Single edits to a minibinder against a polymerase nucleotidyl transferase domain-containing protein

The target is a polymerase nucleotidyl transferase domain-containing protein from Actinomycetes. Its sequence, which may cover only one domain, is: MNDERFPFTVADRLATLPSVLAVTLGGSRAQGIHRDDSDWDFAVYYRGSFDPATLRAIGWEGEVSGIGEWGGGVFNGGAWLTVEGRHVDVHYRDLDVVEHELAEAKQGRFRWEPLMFHLAGIPSYLVVGELALSKVLRGTLPNPAYPVALREAAPPVWRDKAAHTLRYAESAYVPLGQATELAGAIATAALQEAHAVLAERGDWPTNEKRLLRQAGLRDIDTVVSELTPETLADALFSARRILGIKH

The site on the target is built mostly from loops, including Ile67 to Gly71 and the largely hydrophobic stretch from Pro114 to Leu119. Strands contribute Glu63, Trp80 and Asp89, and a helical surface around Gly184 also takes part.

The binder is a helical minibinder of 63 residues, with the starting sequence: SKQERFLRKSGLDRFAATPMGIDFLIIRAARVLAAAEAAGNENGVKLYREMYEYLKEERKRFD

All structures and binding effects described here are computed rather than measured, and may be mistaken. Each candidate is a single edit to the template, meaning the best binder design so far, and is compared with that template.

The first candidate is L47G, and it is predicted to bind much more loosely than the template. Leu47, in binder helix 4, rests against target Trp70 and Phe117. With glycine there, the binder cannot be placed reliably on the target. Removing the side chain probably leaves a gap beside these aromatic rings, and glycine may also destabilize the helix. Leu47 is retained.

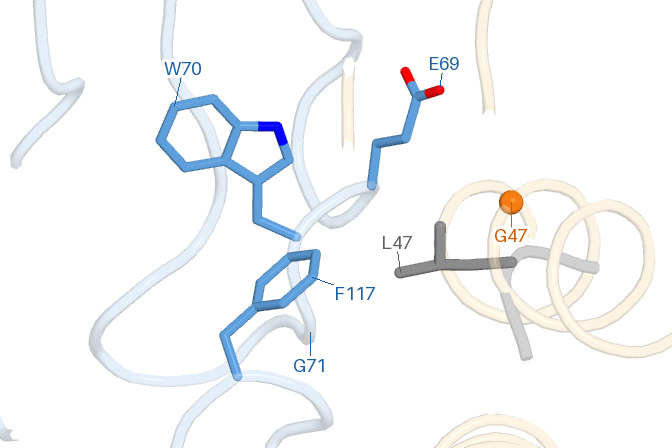
The L47G edit near target Trp70 and Phe117, with the old side chain in gray, the new residue in orange and target residues in blue. The close-ups each come from a single predicted structure, whose polar contacts are dashed; some don't hold up in repeat predictions, and the text doesn't count them.

The R5E variant, modelled in complex with the target, appears to be a weaker binder. Arg5, in binder helix 1, forms a salt bridge with target Glu63 and lies against Trp80. Glutamate keeps the tryptophan contact but loses the salt bridge, and its negative charge is probably unwelcome beside another carboxylate. The template is unchanged.

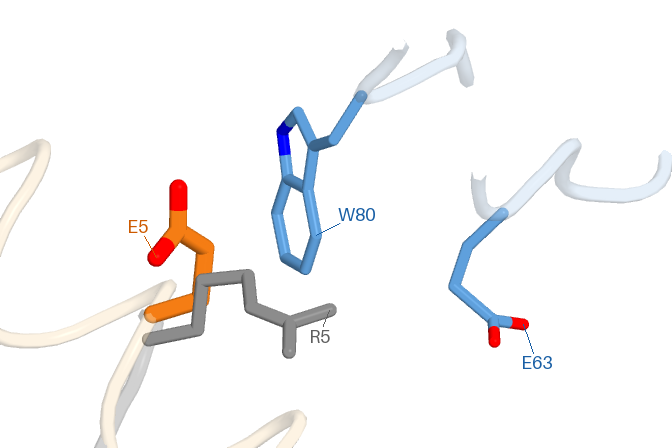
The R5E edit, shown with target Glu63 and Trp80.

As a result of A29W, a large amount of predicted affinity is lost. Ala29, in binder helix 3, touches target Met116, whereas the tryptophan candidate yields no dependable bound structure. Where a methyl group already reaches the target, an indole ring is unlikely to find room. The edit is dropped.

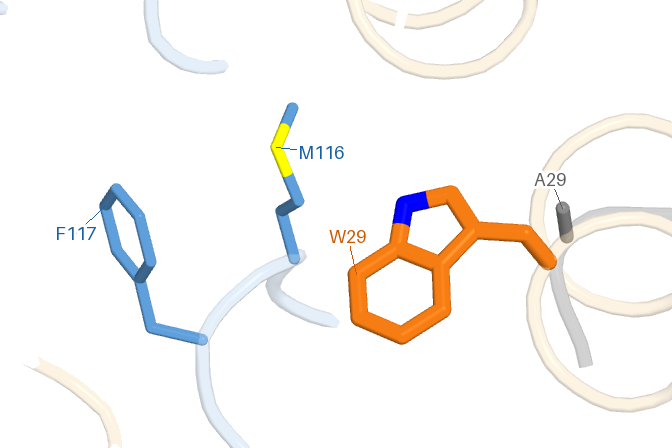
The A29W edit beside target Met116 and Phe117.

Per the model, binding after N41H moves sharply downward. Asn41 sits in a binder loop and hydrogen bonds to the backbone of target Gly71. With histidine, the arrangement of the complex is too uncertain to assign contacts. Histidine can also form hydrogen bonds, but its larger ring may not fit this close approach to the target backbone. Asn41 stays.

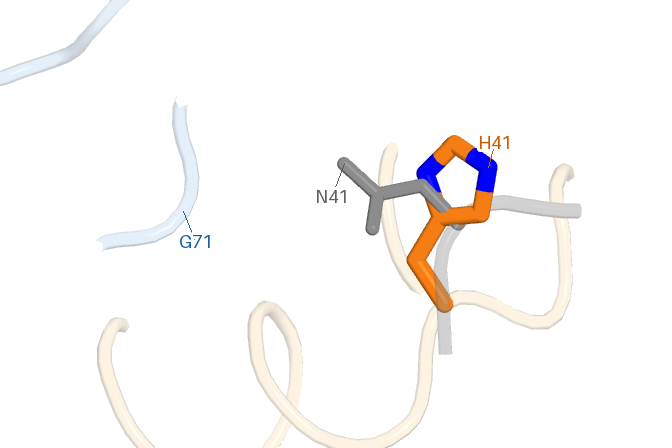
The N41H edit next to target Gly71.

The next candidate, L25F, is predicted to be a looser binder than the template. Both leucine and phenylalanine at this helix 3 position contact target Met116. Elsewhere, binder Leu7 gains a contact with target Phe117, while binder Leu12, Phe24 and Ile27 lose theirs with target Leu119, Gly184 and Glu181, respectively. The bulkier ring may shift the binder away from the target's helical surface. The edit is not kept.

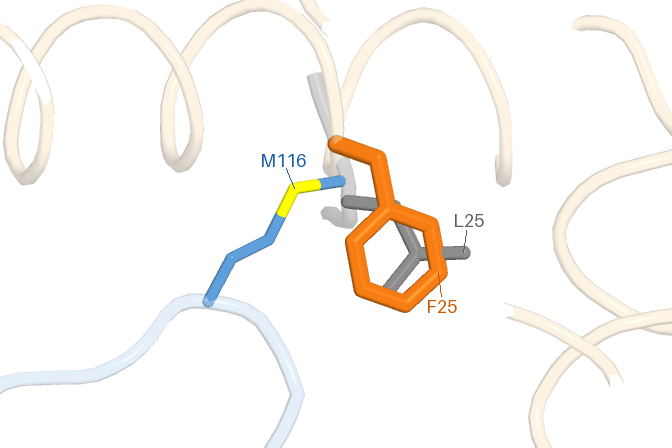
The L25F edit, shown with target Met116.

Modelled with the target, the R5L variant seems to bind more weakly. Leucine in helix 1 touches target Glu63 and Trp80 but cannot reproduce the arginine's salt bridge. Binder Val32 and Ala35 gain contacts around target Pro114, while binder Leu12 and Ile27 part from target Leu119 and Glu181. Together with R5E, this suggests that a positive charge is useful at position 5 in this template, which keeps arginine.

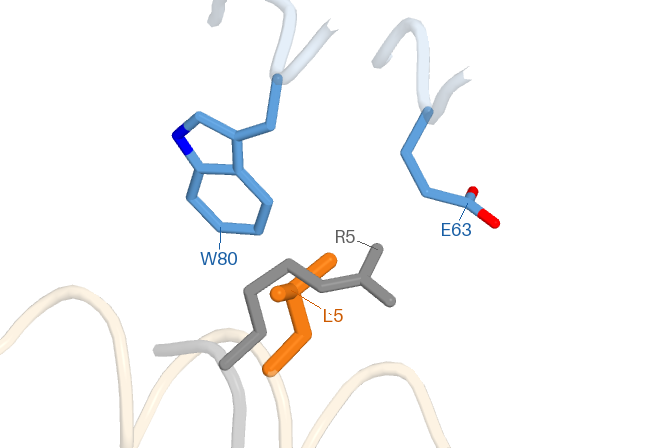
The R5L edit near target Glu63 and Trp80.

As a result of R28H, predicted affinity is gained. Arg28, in binder helix 3, hydrogen bonds to the backbone of target Leu115, Met116, His118 and Leu119. Histidine keeps the bonds to Leu115 and Met116 and still lies against Met116 and Leu119. Binder Val32 gains a contact with target Leu115, and binder Leu25 loses its contact with Met116. The contacts alone do not explain the gain, although a compact, mostly neutral ring may be easier to bury against this hydrophobic loop than a flexible, charged arginine. This candidate becomes the template.

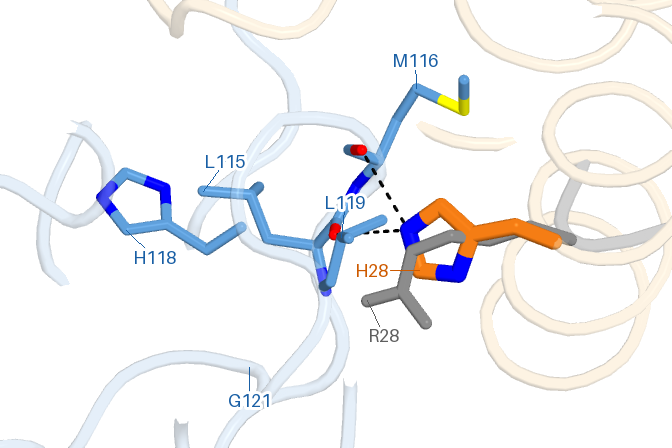
The R28H edit, shown with target Leu115, Met116, His118 and Leu119.

Computed binding after M51I falls far below that of the template. Isoleucine in helix 4 contacts target Met116 and Phe117, as methionine does, and the only contact lost is between binder Asn43 and target Glu69. That hardly accounts for so large a drop. One possibility is that the β-branched isoleucine fits poorly in a space to which flexible methionine can adapt. Met51 is retained.

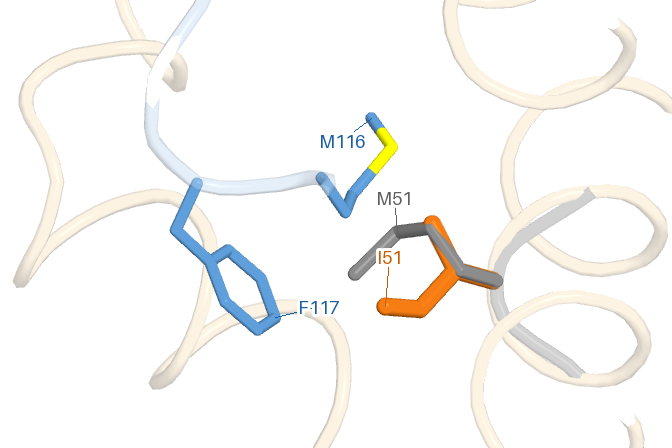
The M51I edit beside target Met116 and Phe117.

With F15W under evaluation, the resulting binder is predicted to be tighter than the template. Phe15, in binder helix 2, contacts target Leu119. Tryptophan preserves that contact and also reaches Ala187. The larger ring system plausibly helps by covering nonpolar surface on both the target's loop and its helix. F15W is carried forward, so the template now holds F15W+R28H.

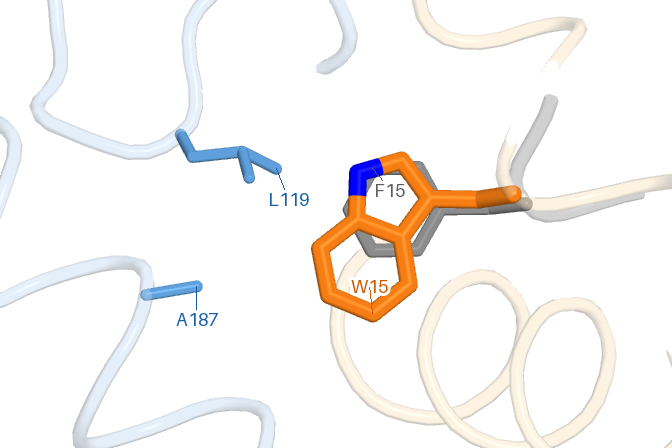
The F15W edit, shown with target Leu119 and Ala187.

The W15Y variant appears in the model to be a weaker binder. Tyrosine touches target Leu119 but, like the original phenylalanine, does not reach Ala187. A hydrogen bond from binder Arg31 to target Tyr173 also disappears. The comparison suggests that aromatic character is not enough at this position and that the reach of the indole matters. Trp15 stays.

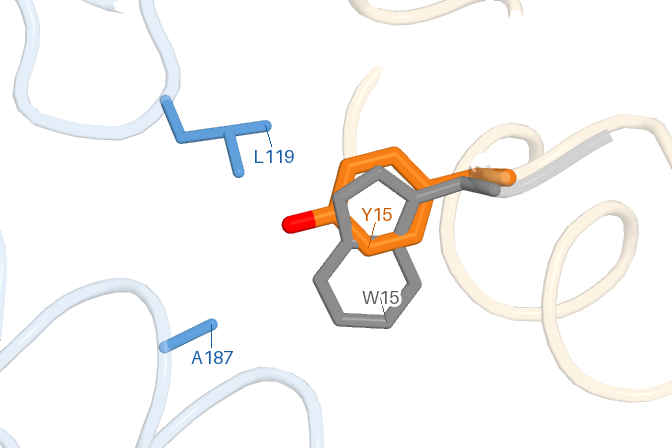
The W15Y edit near target Leu119 and Ala187.

As a result of L47F, predicted affinity is lost. Phenylalanine in helix 4 meets the same target residues as leucine, Trp70 and Phe117. Binder Lys2 and Tyr48 gain contacts with target Glu63 and Gly71, but binder Asn43 loses its hydrogen bond to the backbone of target Gly68. The ring may push the neighboring target loop out of position. Read alongside L47G, this points to a space best filled by a medium-sized side chain, and leucine remains.

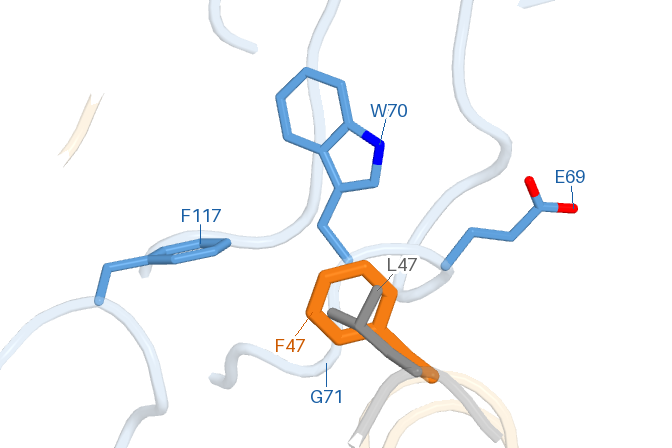
The L47F edit, shown with target Glu69, Trp70, Gly71 and Phe117.

Per the model, binding after D63R moves neither up nor down appreciably. This is the binder's C-terminal residue, and neither aspartate nor arginine makes a lasting contact with the target. The charge reversal is probably too remote from the interface to matter, and it is not adopted.

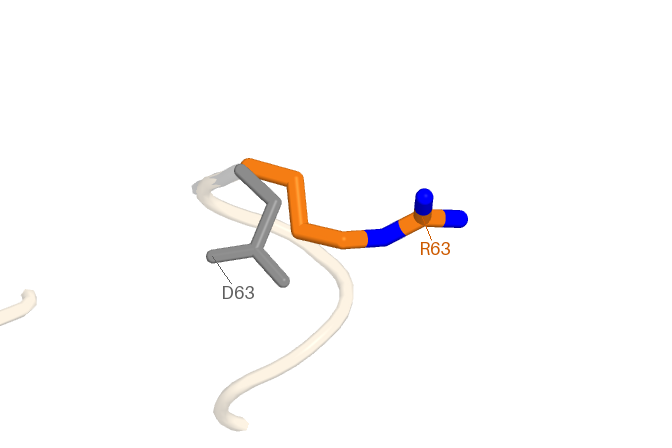
The D63R edit, with no target residue close enough to be drawn.

The K9Y candidate is expected to bind more loosely than the template. Lys9, in binder helix 1, forms salt bridges with target Asp39 and Asp89 and a backbone hydrogen bond to target Lys209. Tyrosine instead lies against target Trp70, Trp80 and His91 and hydrogen bonds to His91, while binder Asn43 loses its bond to target Gly68. The new aromatic contacts apparently do not compensate for leaving the aspartates without their positive partner. Lys9 is retained.

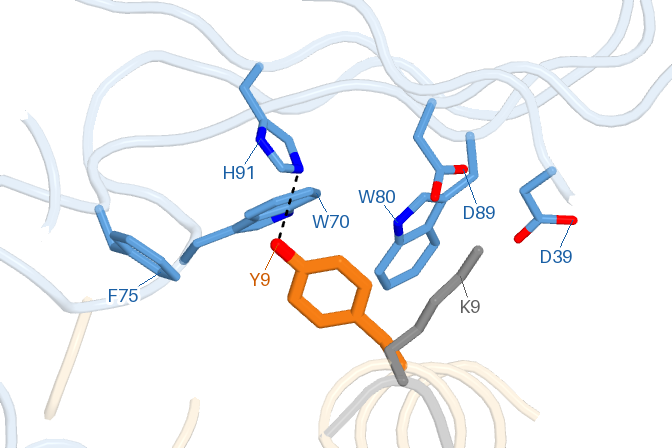
The K9Y edit among target Asp39, Trp70, Trp80, Asp89 and His91.

The F24I variant, modelled in complex with the target, seems to be a stronger binder. Phe24, in binder helix 3, contacts target Leu119 and Gly184, whereas isoleucine contacts Ala183 and Gly184. Binder Leu12, Met20 and Ala35 lose contacts with target Leu119, Thr180 and Pro114, respectively, so a broader interface is not the explanation. A compact aliphatic side chain may simply sit better against the small residues of the target helix. The template becomes F15W+F24I+R28H.

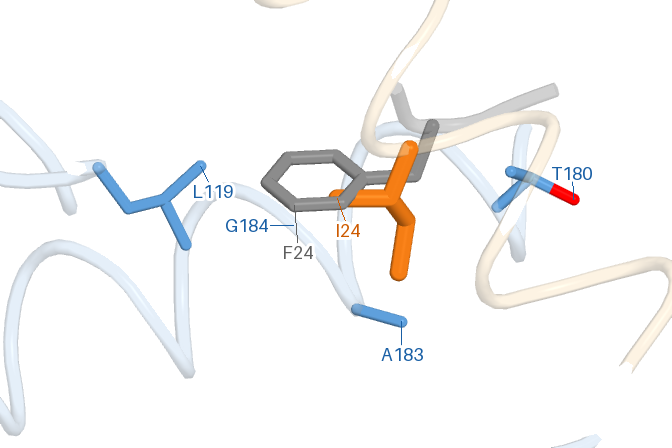
The F24I edit, shown with target Leu119, Thr180, Ala183 and Gly184.

With V45A, predicted affinity is essentially neither gained nor lost. Position 45 lies in binder helix 4, and neither valine nor alanine engages the target consistently. Binder Met20 regains its contact with target Thr180, without evident benefit. The template keeps valine.

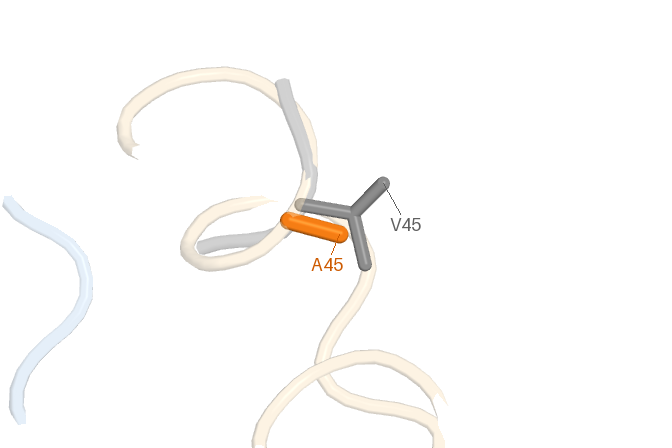
The V45A edit, with no target residue near enough to be shown.

Modelled binding after F6Y stays about level with the template. Phe6, in binder helix 1, nestles among target Trp70, Trp80 and Phe117, and tyrosine has the same partners. Binder Met20 again touches target Thr180. The added hydroxyl seems to be accommodated without finding a useful role, and the edit is not carried forward.

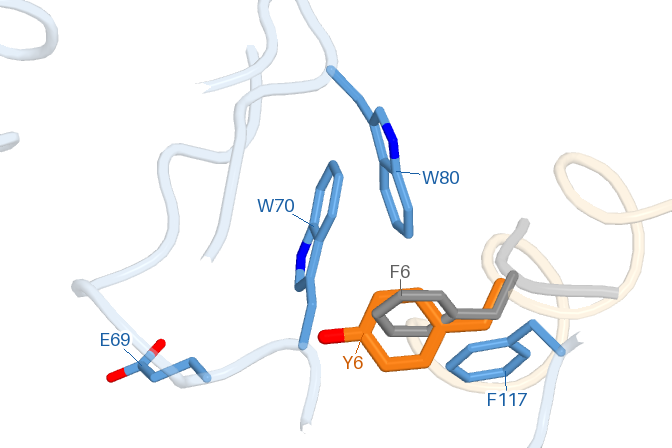
The F6Y edit among target Trp70, Trp80 and Phe117.

The N43D candidate is predicted to bind about as tightly as the template. Asn43, in binder helix 4, touches target Gly68 and Glu69 and hydrogen bonds to the Gly68 backbone. Aspartate stays against both residues but loses the bond, and the contact between binder Met20 and target Thr180 returns. The bond therefore looks dispensable, and its loss is unlikely by itself to explain the L47F and K9Y results. Asn43 stays.

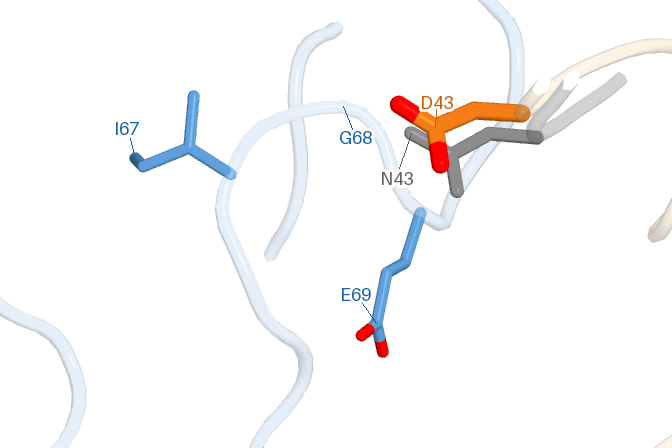
The N43D edit beside target Ile67, Gly68 and Glu69.

The F6M variant, as modelled, seems little different as a binder. Methionine in helix 1 reaches target Trp70, Trp80 and Phe117 just as phenylalanine does. Taken with F6Y, this suggests that the position calls for hydrophobic bulk, which need not be aromatic. The template is unchanged.

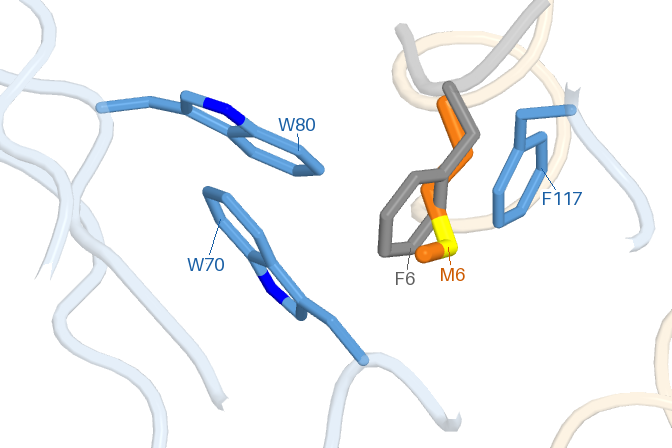
The F6M edit, shown with target Trp70, Trp80 and Phe117.

The best design overall is F15W+F24I+R28H. It is predicted to bind far better than the starting design, and its interface is modelled with confidence. Its sequence is: SKQERFLRKSGLDRWAATPMGIDILIIHAARVLAAAEAAGNENGVKLYREMYEYLKEERKRFD

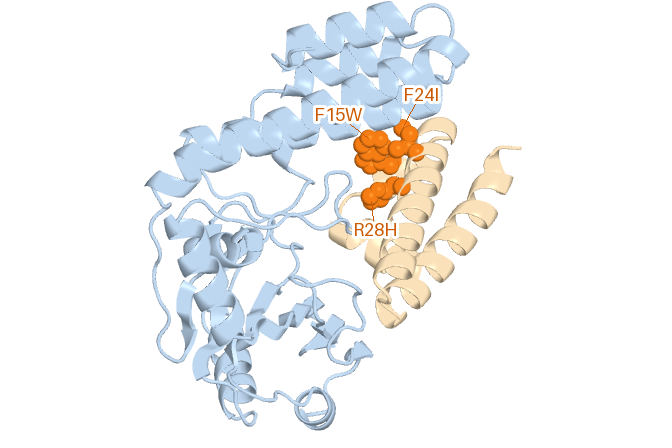
The whole final complex, with the target in pale blue, the binder in pale orange and the side chains changed by F15W+F24I+R28H as orange spheres.

The predictions favor a binder that surrounds the target's Pro114 to Leu119 loop with closely fitting, mostly nonpolar side chains. Binder His28, Ala29, Val32, Tyr48 and Met51 gather around target Met116. In this group, histidine is preferred to arginine at position 28 while still bonding to the loop backbone, small alanine to tryptophan at 29, and unbranched methionine to isoleucine at 51. Toward the target's helical surface, the favored residues are tryptophan at 15, which spans target Leu119 and Ala187, and isoleucine at 24, which meets target Ala183 and Gly184.

Against the target's aromatic residues, the predictions favor leucine at binder position 47 and accept phenylalanine, tyrosine or methionine at 6. Among polar residues, they favor binder Lys9 facing target Asp39 and Asp89, and binder Asn41 bonded to the backbone of target Gly71. Arginine is also preferred at position 5, although its salt bridge to target Glu63 is absent from the final model. The edits tried at 43, 45 and 63 make little difference. The changes most costly to predicted binding are glycine at 47, tryptophan at 29, histidine at 41 and isoleucine at 51. Phenylalanine at 25 or 47, a smaller ring at 15 and removal of the positive charge at 5 or 9 are also disfavored.